# Antibody mutations at a mixed hydrophobic and charged site on ribosomal protein uS19

An antibody approaching this site on the bacterial small ribosomal subunit protein uS19 must satisfy two kinds of chemistry at once. Exposed strands present aliphatic and aromatic side chains, while lysine-rich loops and an acidic stretch of helix lie around them. The binder has to cover the nonpolar surface without leaving buried polar groups unpaired.

Target sequence: MGRSIKKGPYVQPVLLKRIQEMNKAGAKKIIKTWSRSSTIFPEFVGHTIAVHDGRKHVPVYITEDMVGHRLGEFAPTRTFRGHSGSKTTAPAASGASAASSTPAAGNKG

Starting antibody Fv: VH: QITLKESGPTLVKPTQTLTLTCTFSGFSLSASFSGVSWIRQPPGKALEWLALIFRSDRKENNPSLKSRLTVTKDTSKNQVVLTMTNMDPVDTATYYCARIYGSLYFDYWGQGTLVTVSS VL: DIQMTQSPSSLSTSVGDRVTITCRASQGEIIFVAWYQQKPGKAPKLLIYEADRLQSGVASRFSGSGSGTDFTFTISSLQPEDVATYFCQQYLYPPLTFGQGTKLEIK

The predicted pose of the binder on its target:
Amino acid sequence: MGRSIKKGPYVQPVLLKRIQEMNKAGAKKIIKTWSRSSTIFPEFVGHTIAVHDGRKHVPVYITEDMVGHRLGEFAPTRTFRGHSGSKTTAPAASGASAASSTPAAGNKG
Amino acid sequence: QITLKESGPTLVKPTQTLTLTCTFSGFSLSASFSGVSWIRQPPGKALEWLALIFRSDRKENNPSLKSRLTVTKDTSKNQVVLTMTNMDPVDTATYYCARIYGSLYFDYWGQGTLVTVSS
Amino acid sequence: DIQMTQSPSSLSTSVGDRVTITCRASQGEIIFVAWYQQKPGKAPKLLIYEADRLQSGVASRFSGSGSGTDFTFTISSLQPEDVATYFCQQYLYPPLTFGQGTKLEIK
């Protein structure tokens, strides 16, 4: 079978299935997820996915640039534990840098 | 120092096509997650979202105007162009371009250009 | 499509007063809201995003709150320079929609 040297990128099966169903139906509806470790697949493009950052869901509008990244990269964990975080960027803008600052692969994976 | 500026005709006759150019600086559409949106505001009325385009060429148009709107970009010139067909006096408004960065809210706006549609 | 209903449509109050403006989404389980200030003859300026997060460079007297479909924008102590029209905007998914605006004046 074709699994010799690599595993496919991880995606929560329920999340992918919901997106595929919405694409078939042409539906516009928010998709909430806690699966920060899910890889963004091409089917995700054009959806807004509300990704949980440990405190609340934050919106991630999926563009082609995001395919192959993980959802958690665009929903940085909140860190107001005495850290004076004056943020100057939108969650999606900080998503690329937040991936480096919140290696939450262990959240689910 | 992010700035955007709308340019194009300020007077258009009914049935004509409007072409507006957004020229921006301080950011580039070559940067990941960057995008530009068009929004209009009739005098004394609410803002109405028109269209958006991302670096990736991802586009969204307001479905109430979808067949009339075309949005394109020229990344090398830092420009986004809105084309709106079959103008009508009800389309008289100030037209703005604004930056999107990842999420679909508008963190920087151009000054706007008033477009009057009349005979 | 998500419509945003903003209240009140206009408000006249005194310097130093607390100002509260509300915005309600017509549907949705989770709504993402931004708030804008628009002074006469000028473009809107982003004040609040994600319902409660203050944009960089915005005065701390501005704040936002809310969840579900009900959102509140507050000016803790009104200043003369706050005379403007205020708009909410949902950005859950396109079409992106705005409230009709609240015109704020000082009496």

None of these binders has been made or tested, and all structures and binding effects are predictions. HC and LC denote the antibody's heavy and light chains, and numbering runs sequentially along each sequence shown. Each trial adds one mutation to the running best, which is initially the starting design.

## Trial 1: LC E29Y

The short version for LC E29Y: likely worse binding. In CDR-L1, LC E29 forms a salt bridge with target K32. Tyrosine removes the negative charge, which may explain the loss, but the variant cannot be placed reliably on the target, so its contacts are unknown. The starting design remains the running best.

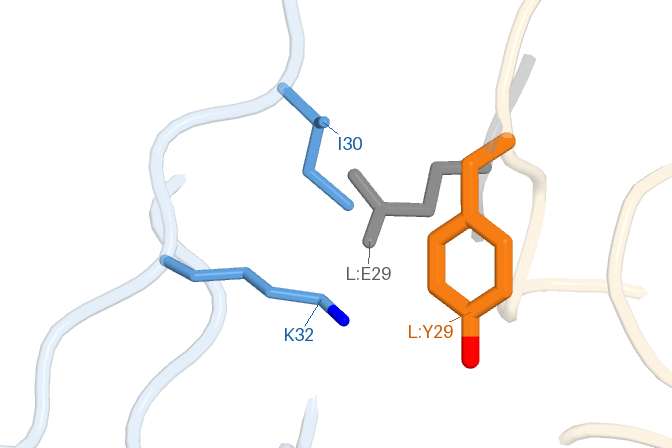
LC E29Y is shown with target I30 and K32, with the old side chain in gray, the new one in orange and target residues in blue. Here and below, any dashes link polar atoms that lie close in one sampled model; the text follows the consensus of the predictions, so the two can differ.

## Trial 2: LC L92N

LC L92N greatly strengthens predicted binding to the target. At this CDR-L3 position, leucine and asparagine both rest against target I30 and hydrogen-bond through their backbone to target T48. The antibody shifts on the target, but these unchanged contacts do not explain so large a gain. The mutation is carried forward.

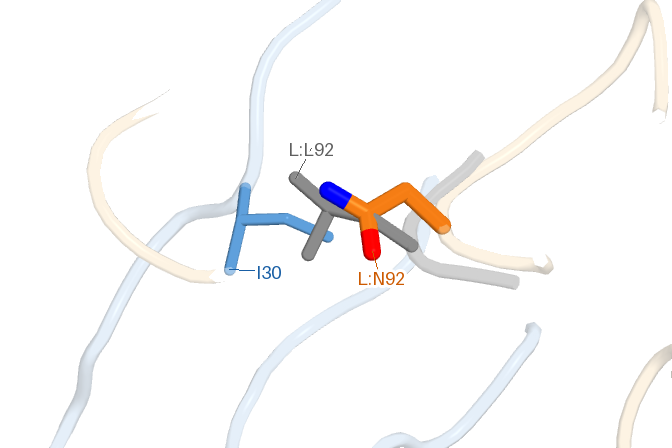
LC L92N is shown beside target I30.

## Trial 3: LC D52N

By the model's reckoning, the LC D52N variant is about as good a binder as the running best. LC D52 in CDR-L2 pairs with the positive charge of target K56, whereas the neutral asparagine finds no consistent partner. The salt bridge appears to add little, perhaps because shedding water offsets the attraction. Aspartate stays.

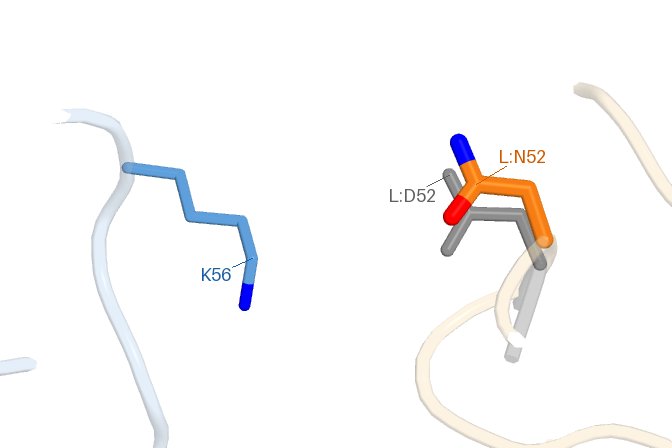
LC D52N is shown with target K56.

## Trial 4: LC Y93D

Scoring LC Y93D suggests poorer binding to the target. The CDR-L3 tyrosine lies along target loop residues K28, K29 and I30 and hydrogen-bonds to the K28 backbone. Aspartate only grazes target K28 and T48, and the neighboring LC P94 loses its backbone hydrogen bond to target K28. A negative charge near lysines apparently cannot replace the ring's reach and surface. The mutation is dropped.

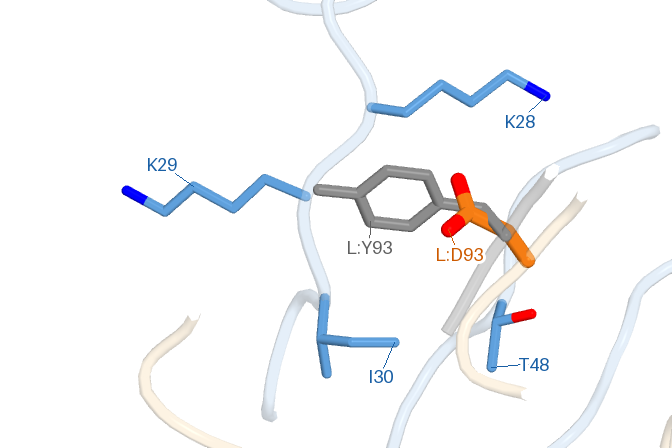
LC Y93D is shown with target K28, K29, I30 and T48.

## Trial 5: HC R58Y

Computationally, the antibody carrying HC R58Y binds very unfavorably compared with the running best. The CDR-H2 arginine lies against target V45 and E64 and hydrogen-bonds to target Y61. Tyrosine keeps a bond to Y61 and touches target V45, Y61 and T63, but it no longer meets E64, and HC S56 loses its hydrogen bond to that glutamate. Disengaging from this acidic helix is a plausible cause. Arginine stays.

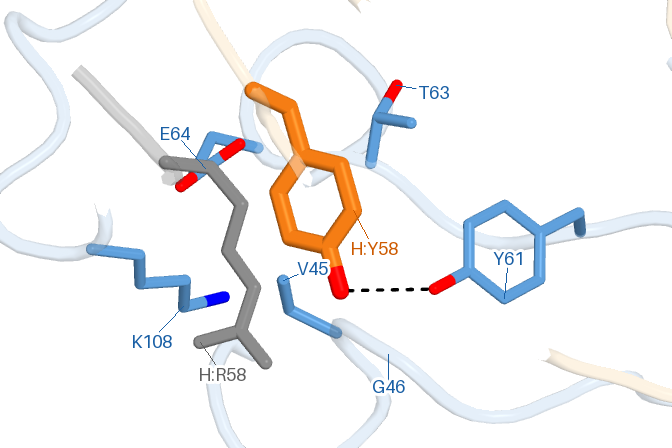
HC R58Y is shown with target residues including V45, Y61, T63 and E64.

## Trial 6: LC F32M

For LC F32M, the likely result is worse binding. The CDR-L1 phenylalanine covers a nonpolar patch formed by target I30, A50, V58 and P59, of which methionine reaches only P59. A new contact between HC R58 and target Y61 does not make up the difference. The patch seems to suit a broad ring better than a thin, flexible chain, and phenylalanine is retained.

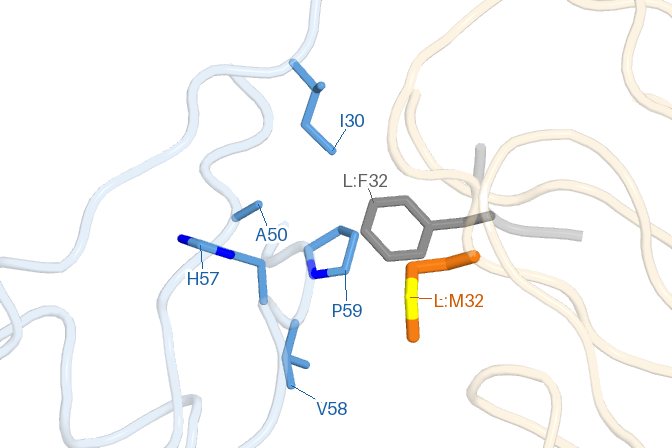
LC F32M is shown with target I30, A50, H57, V58 and P59.

## Trial 7: HC S103Y

HC S103Y leaves predicted binding essentially unchanged. The CDR-H3 serine hydrogen-bonds to the backbone of target P59, while tyrosine instead leans on target V58 and P59. As the antibody adjusts, HC R58 settles against target Y61 and LC F32 meets target H57. The added packing may roughly balance the lost hydrogen bond. The running best keeps serine.

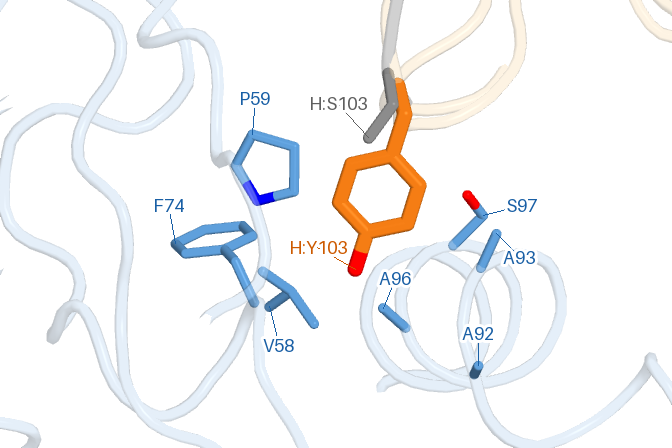
HC S103Y is shown with target residues including V58, P59 and F74.

## Trial 8: HC L104F

The model rates the HC L104F variant a much weaker binder than the running best. HC L104 in CDR-H3 sits against target Y61. Phenylalanine touches target P59 as well as Y61, but the antibody adopts a different binding arrangement. The larger, stiffer side chain probably does not fit the space that leucine occupies. The mutation is dropped.

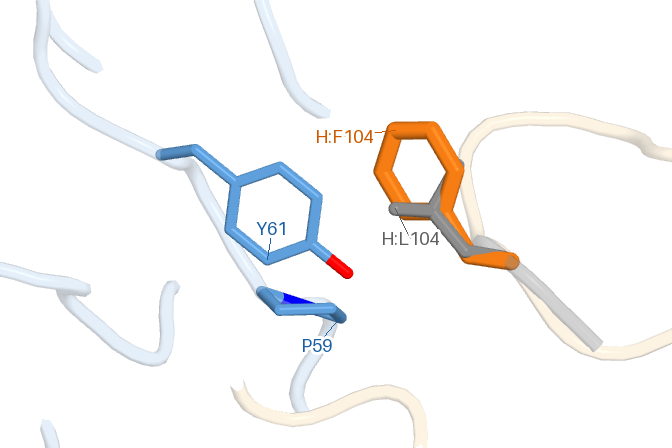
HC L104F is shown with target P59 and Y61, with the previous binder superimposed on the new pose.

## Trial 9: LC Y91F

Scoring LC Y91F suggests roughly unchanged binding. This CDR-L3 residue contacts target P59 whether it is tyrosine or phenylalanine. Aromatic rings commonly stack against proline, and the hydroxyl appears dispensable here. With no clear gain, tyrosine stays.

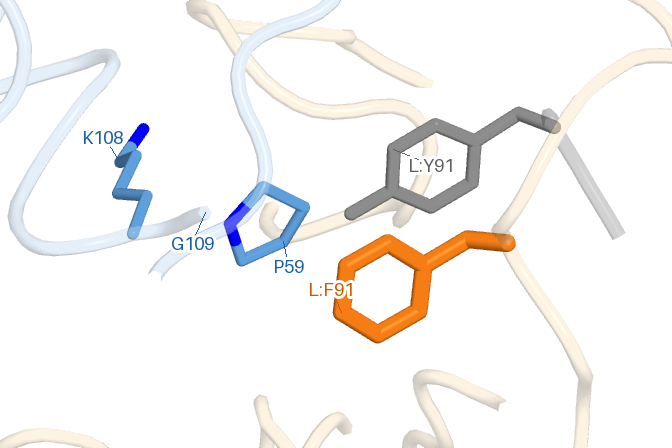
LC Y91F is shown with target P59, K108 and G109.

## Trial 10: HC F54V

In the computation, the antibody carrying HC F54V binds less favorably than the running best. The CDR-H2 phenylalanine spans target Y61 and T63, whereas valine contacts only T63. Valine is still hydrophobic but seems too short to reach the target's aromatic ring. Phenylalanine is retained.

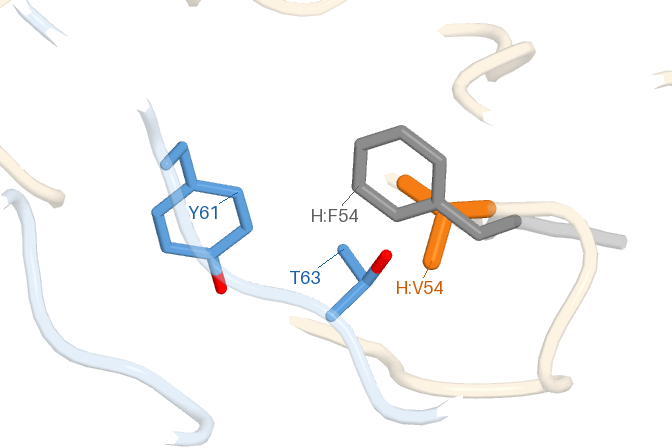
HC F54V is shown with target Y61 and T63.

## Trial 11: HC E60W

The short version for HC E60W: likely much worse binding. HC E60 in CDR-H2 hydrogen-bonds to target Y61. Tryptophan exchanges that bond for surface contact with target Y61 and T63, and the antibody docks differently. Both the missing acceptor and the added bulk could be responsible. Glutamate stays.

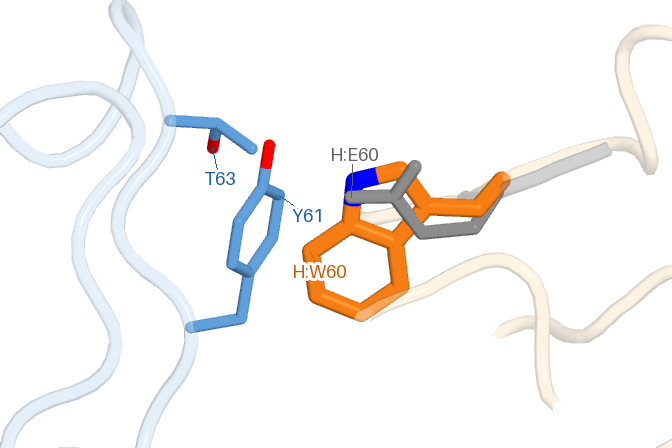
HC E60W is shown with target Y61 and T63, with the previous binder superimposed on the new pose.

## Trial 12: LC Y49W

LC Y49W leaves modelled binding about where it is. In the running best, this framework tyrosine has no stable target partner, and tryptophan merely brushes target R81. Elsewhere, LC F32 gains contact with target H57, while LC Y93 loses its hydrogen bond to the target K28 backbone. These small changes may cancel, and the mutation is not kept.

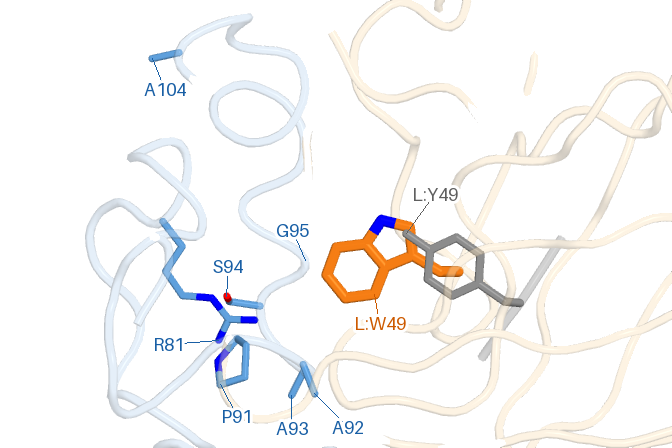
LC Y49W is shown with target residues including R81 and P91 through G95.

## Trial 13: HC L104Y

By the model's reckoning, the HC L104Y variant is a far weaker binder than the running best. Tyrosine contacts target Y61 as leucine does, yet the binding arrangement changes. Since phenylalanine also displaces the antibody, the aromatic ring is a likelier cause than the hydroxyl. Leucine remains at this CDR-H3 position.

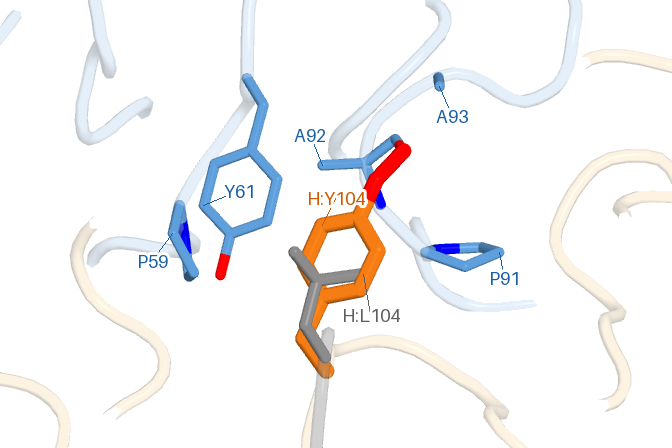
HC L104Y is shown with target residues including P59 and Y61, with the previous binder superimposed on the new pose.

## Trial 14: HC E60Y

Scoring HC E60Y suggests much poorer binding. Glutamate's hydrogen bond to the side chain of target Y61 gives way to one with its backbone, in a differently docked complex. Together with the tryptophan result, this implies that the position suits a carboxylate better than a large aromatic, even one that can hydrogen-bond. The mutation is dropped.

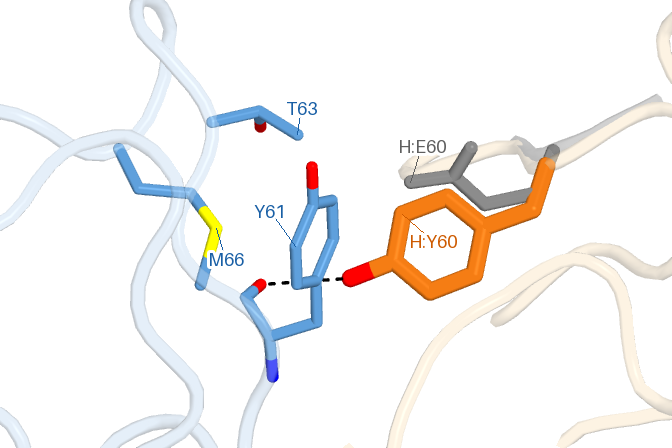
HC E60Y is shown with target Y61, T63 and M66, with the previous binder superimposed on the new pose.

## Trial 15: LC N92Q

Computationally, the antibody carrying LC N92Q binds far less favorably than the running best. Glutamine preserves both the contact with target I30 and the backbone hydrogen bond to target T48, so the contacts again offer no explanation. Leucine has similar length to asparagine and glutamine shares its amide, yet both fare much worse, suggesting that length and polarity matter together. Asparagine stays.

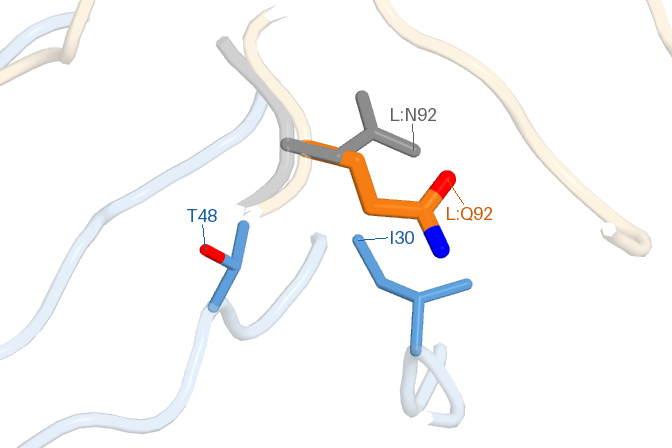
LC N92Q is shown with target I30 and T48.

## Trial 16: HC R58W

For HC R58W, the likely result is much worse binding. Arginine engages target V45, Y61 and E64, but the tryptophan variant yields no dependable structure for comparison. Like tyrosine, tryptophan replaces a flexible, positive side chain near target E64 with a neutral ring system, which may account for both results. Arginine is retained.

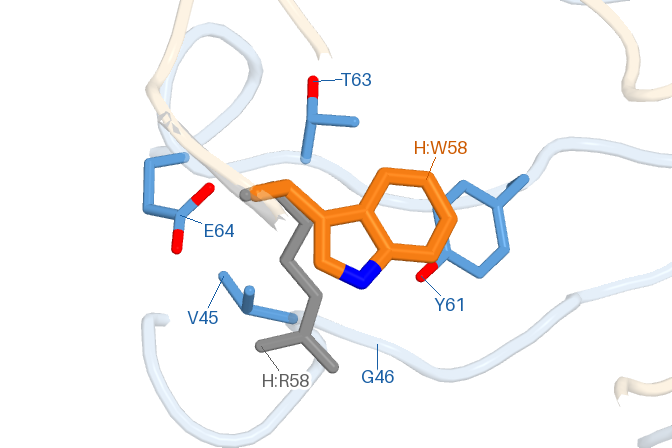
HC R58W is shown with target V45, G46, Y61, T63 and E64, with the variant superimposed on the earlier design's pose.

## Trial 17: HC F33G

HC F33G strengthens predicted binding to the target. The CDR-H1 phenylalanine presses against target M66 and F74, whereas glycine only skims target T63, D65 and M66. The antibody shifts, and the adjacent HC S32 gains a hydrogen bond to the target D65 backbone. Removing the ring may give the loop the room or flexibility to settle better, outweighing the lost hydrophobic contact. The mutation joins LC L92N in the running best.

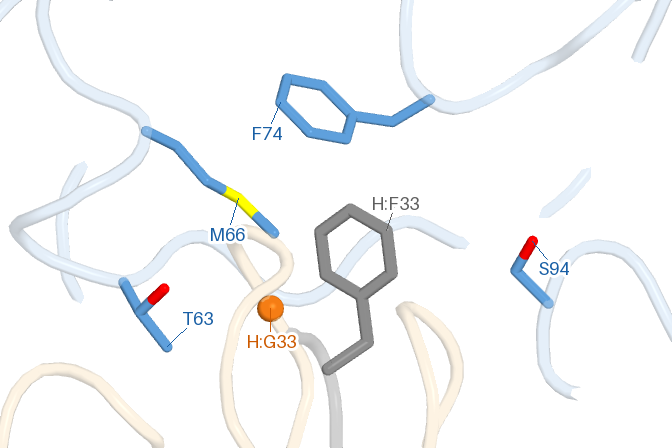
HC F33G is shown with target T63, M66, F74 and S94.

## Trial 18: HC G102T

The model rates the HC G102T variant a stronger binder than the running best. The CDR-H3 glycine makes only glancing contact with target P59, V60 and Y61. Threonine rests against target M66, and its backbone hydrogen-bonds to the backbone of target Y61. Its β-branched side chain may favor the extended shape needed to pair with that strand. The mutation is kept, though it is assessed only with HC F33G present and could depend on the space opened near target M66.

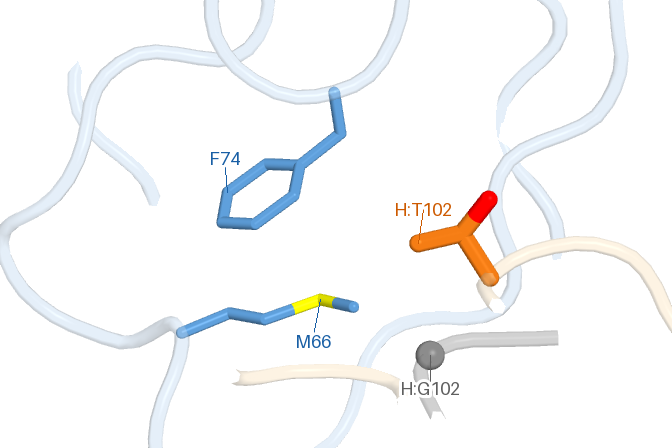
HC G102T is shown with target M66 and F74.

## The design combining LC L92N, HC F33G and HC G102T

The best design overall carries these three mutations and is predicted to bind far better than the start, with a confidently modelled interface.

Final sequence: VH: QITLKESGPTLVKPTQTLTLTCTFSGFSLSASGSGVSWIRQPPGKALEWLALIFRSDRKENNPSLKSRLTVTKDTSKNQVVLTMTNMDPVDTATYYCARIYTSLYFDYWGQGTLVTVSS VL: DIQMTQSPSSLSTSVGDRVTITCRASQGEIIFVAWYQQKPGKAPKLLIYEADRLQSGVASRFSGSGSGTDFTFTISSLQPEDVATYFCQQYNYPPLTFGQGTKLEIK

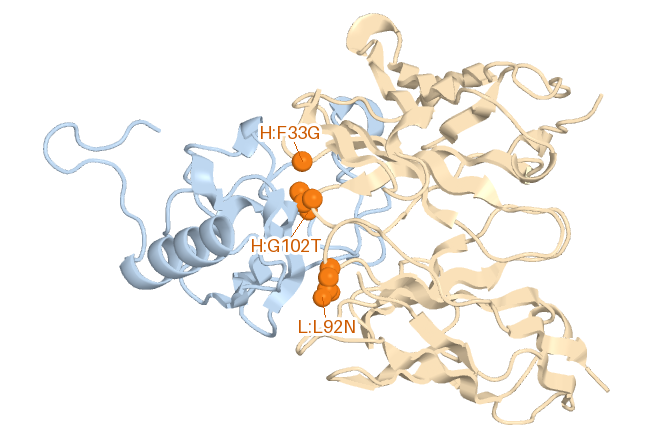
The whole final complex is shown with the target in pale blue, the binder in pale orange and the side chains that differ from the start as orange spheres.

## What uS19 wants from a binder

The predictions favor an interface centered on the target strand bearing P59 and Y61. Around target Y61, they prefer an aromatic ring at HC 54, a hydrogen-bonding glutamate at HC 60 and leucine at HC 104. Threonine at HC 102 adds backbone pairing with the strand. At the acidic helix, arginine is favored at HC 58, where it forms a salt bridge with target E64 in the final model. HC R55 likewise pairs with target D65, although no trial probes it. Nearby, glycine is preferred to phenylalanine at HC 33.

On the light chain, the predictions favor broad rings at LC 32, over the nonpolar patch, and at LC 93, along the target K28–I30 loop. The largest predicted gain comes from the short, polar asparagine at LC 92. LC 49, LC 52, LC 91 and HC 103 each tolerate the one substitution tried.

The predictions argue against aromatic replacements at HC 58, HC 60 and HC 104, against trading the rings at HC 54, LC 32 and LC 93 for smaller side chains, and against leucine or glutamine at LC 92. Charge pairs need individual judgment: losing the acid at LC 52 costs little in the model, whereas replacing the one at LC 29 with tyrosine is unfavorable. Overall, the models reward side chains that fit the existing geometry and allow backbone hydrogen bonds more than those that simply add hydrophobic bulk.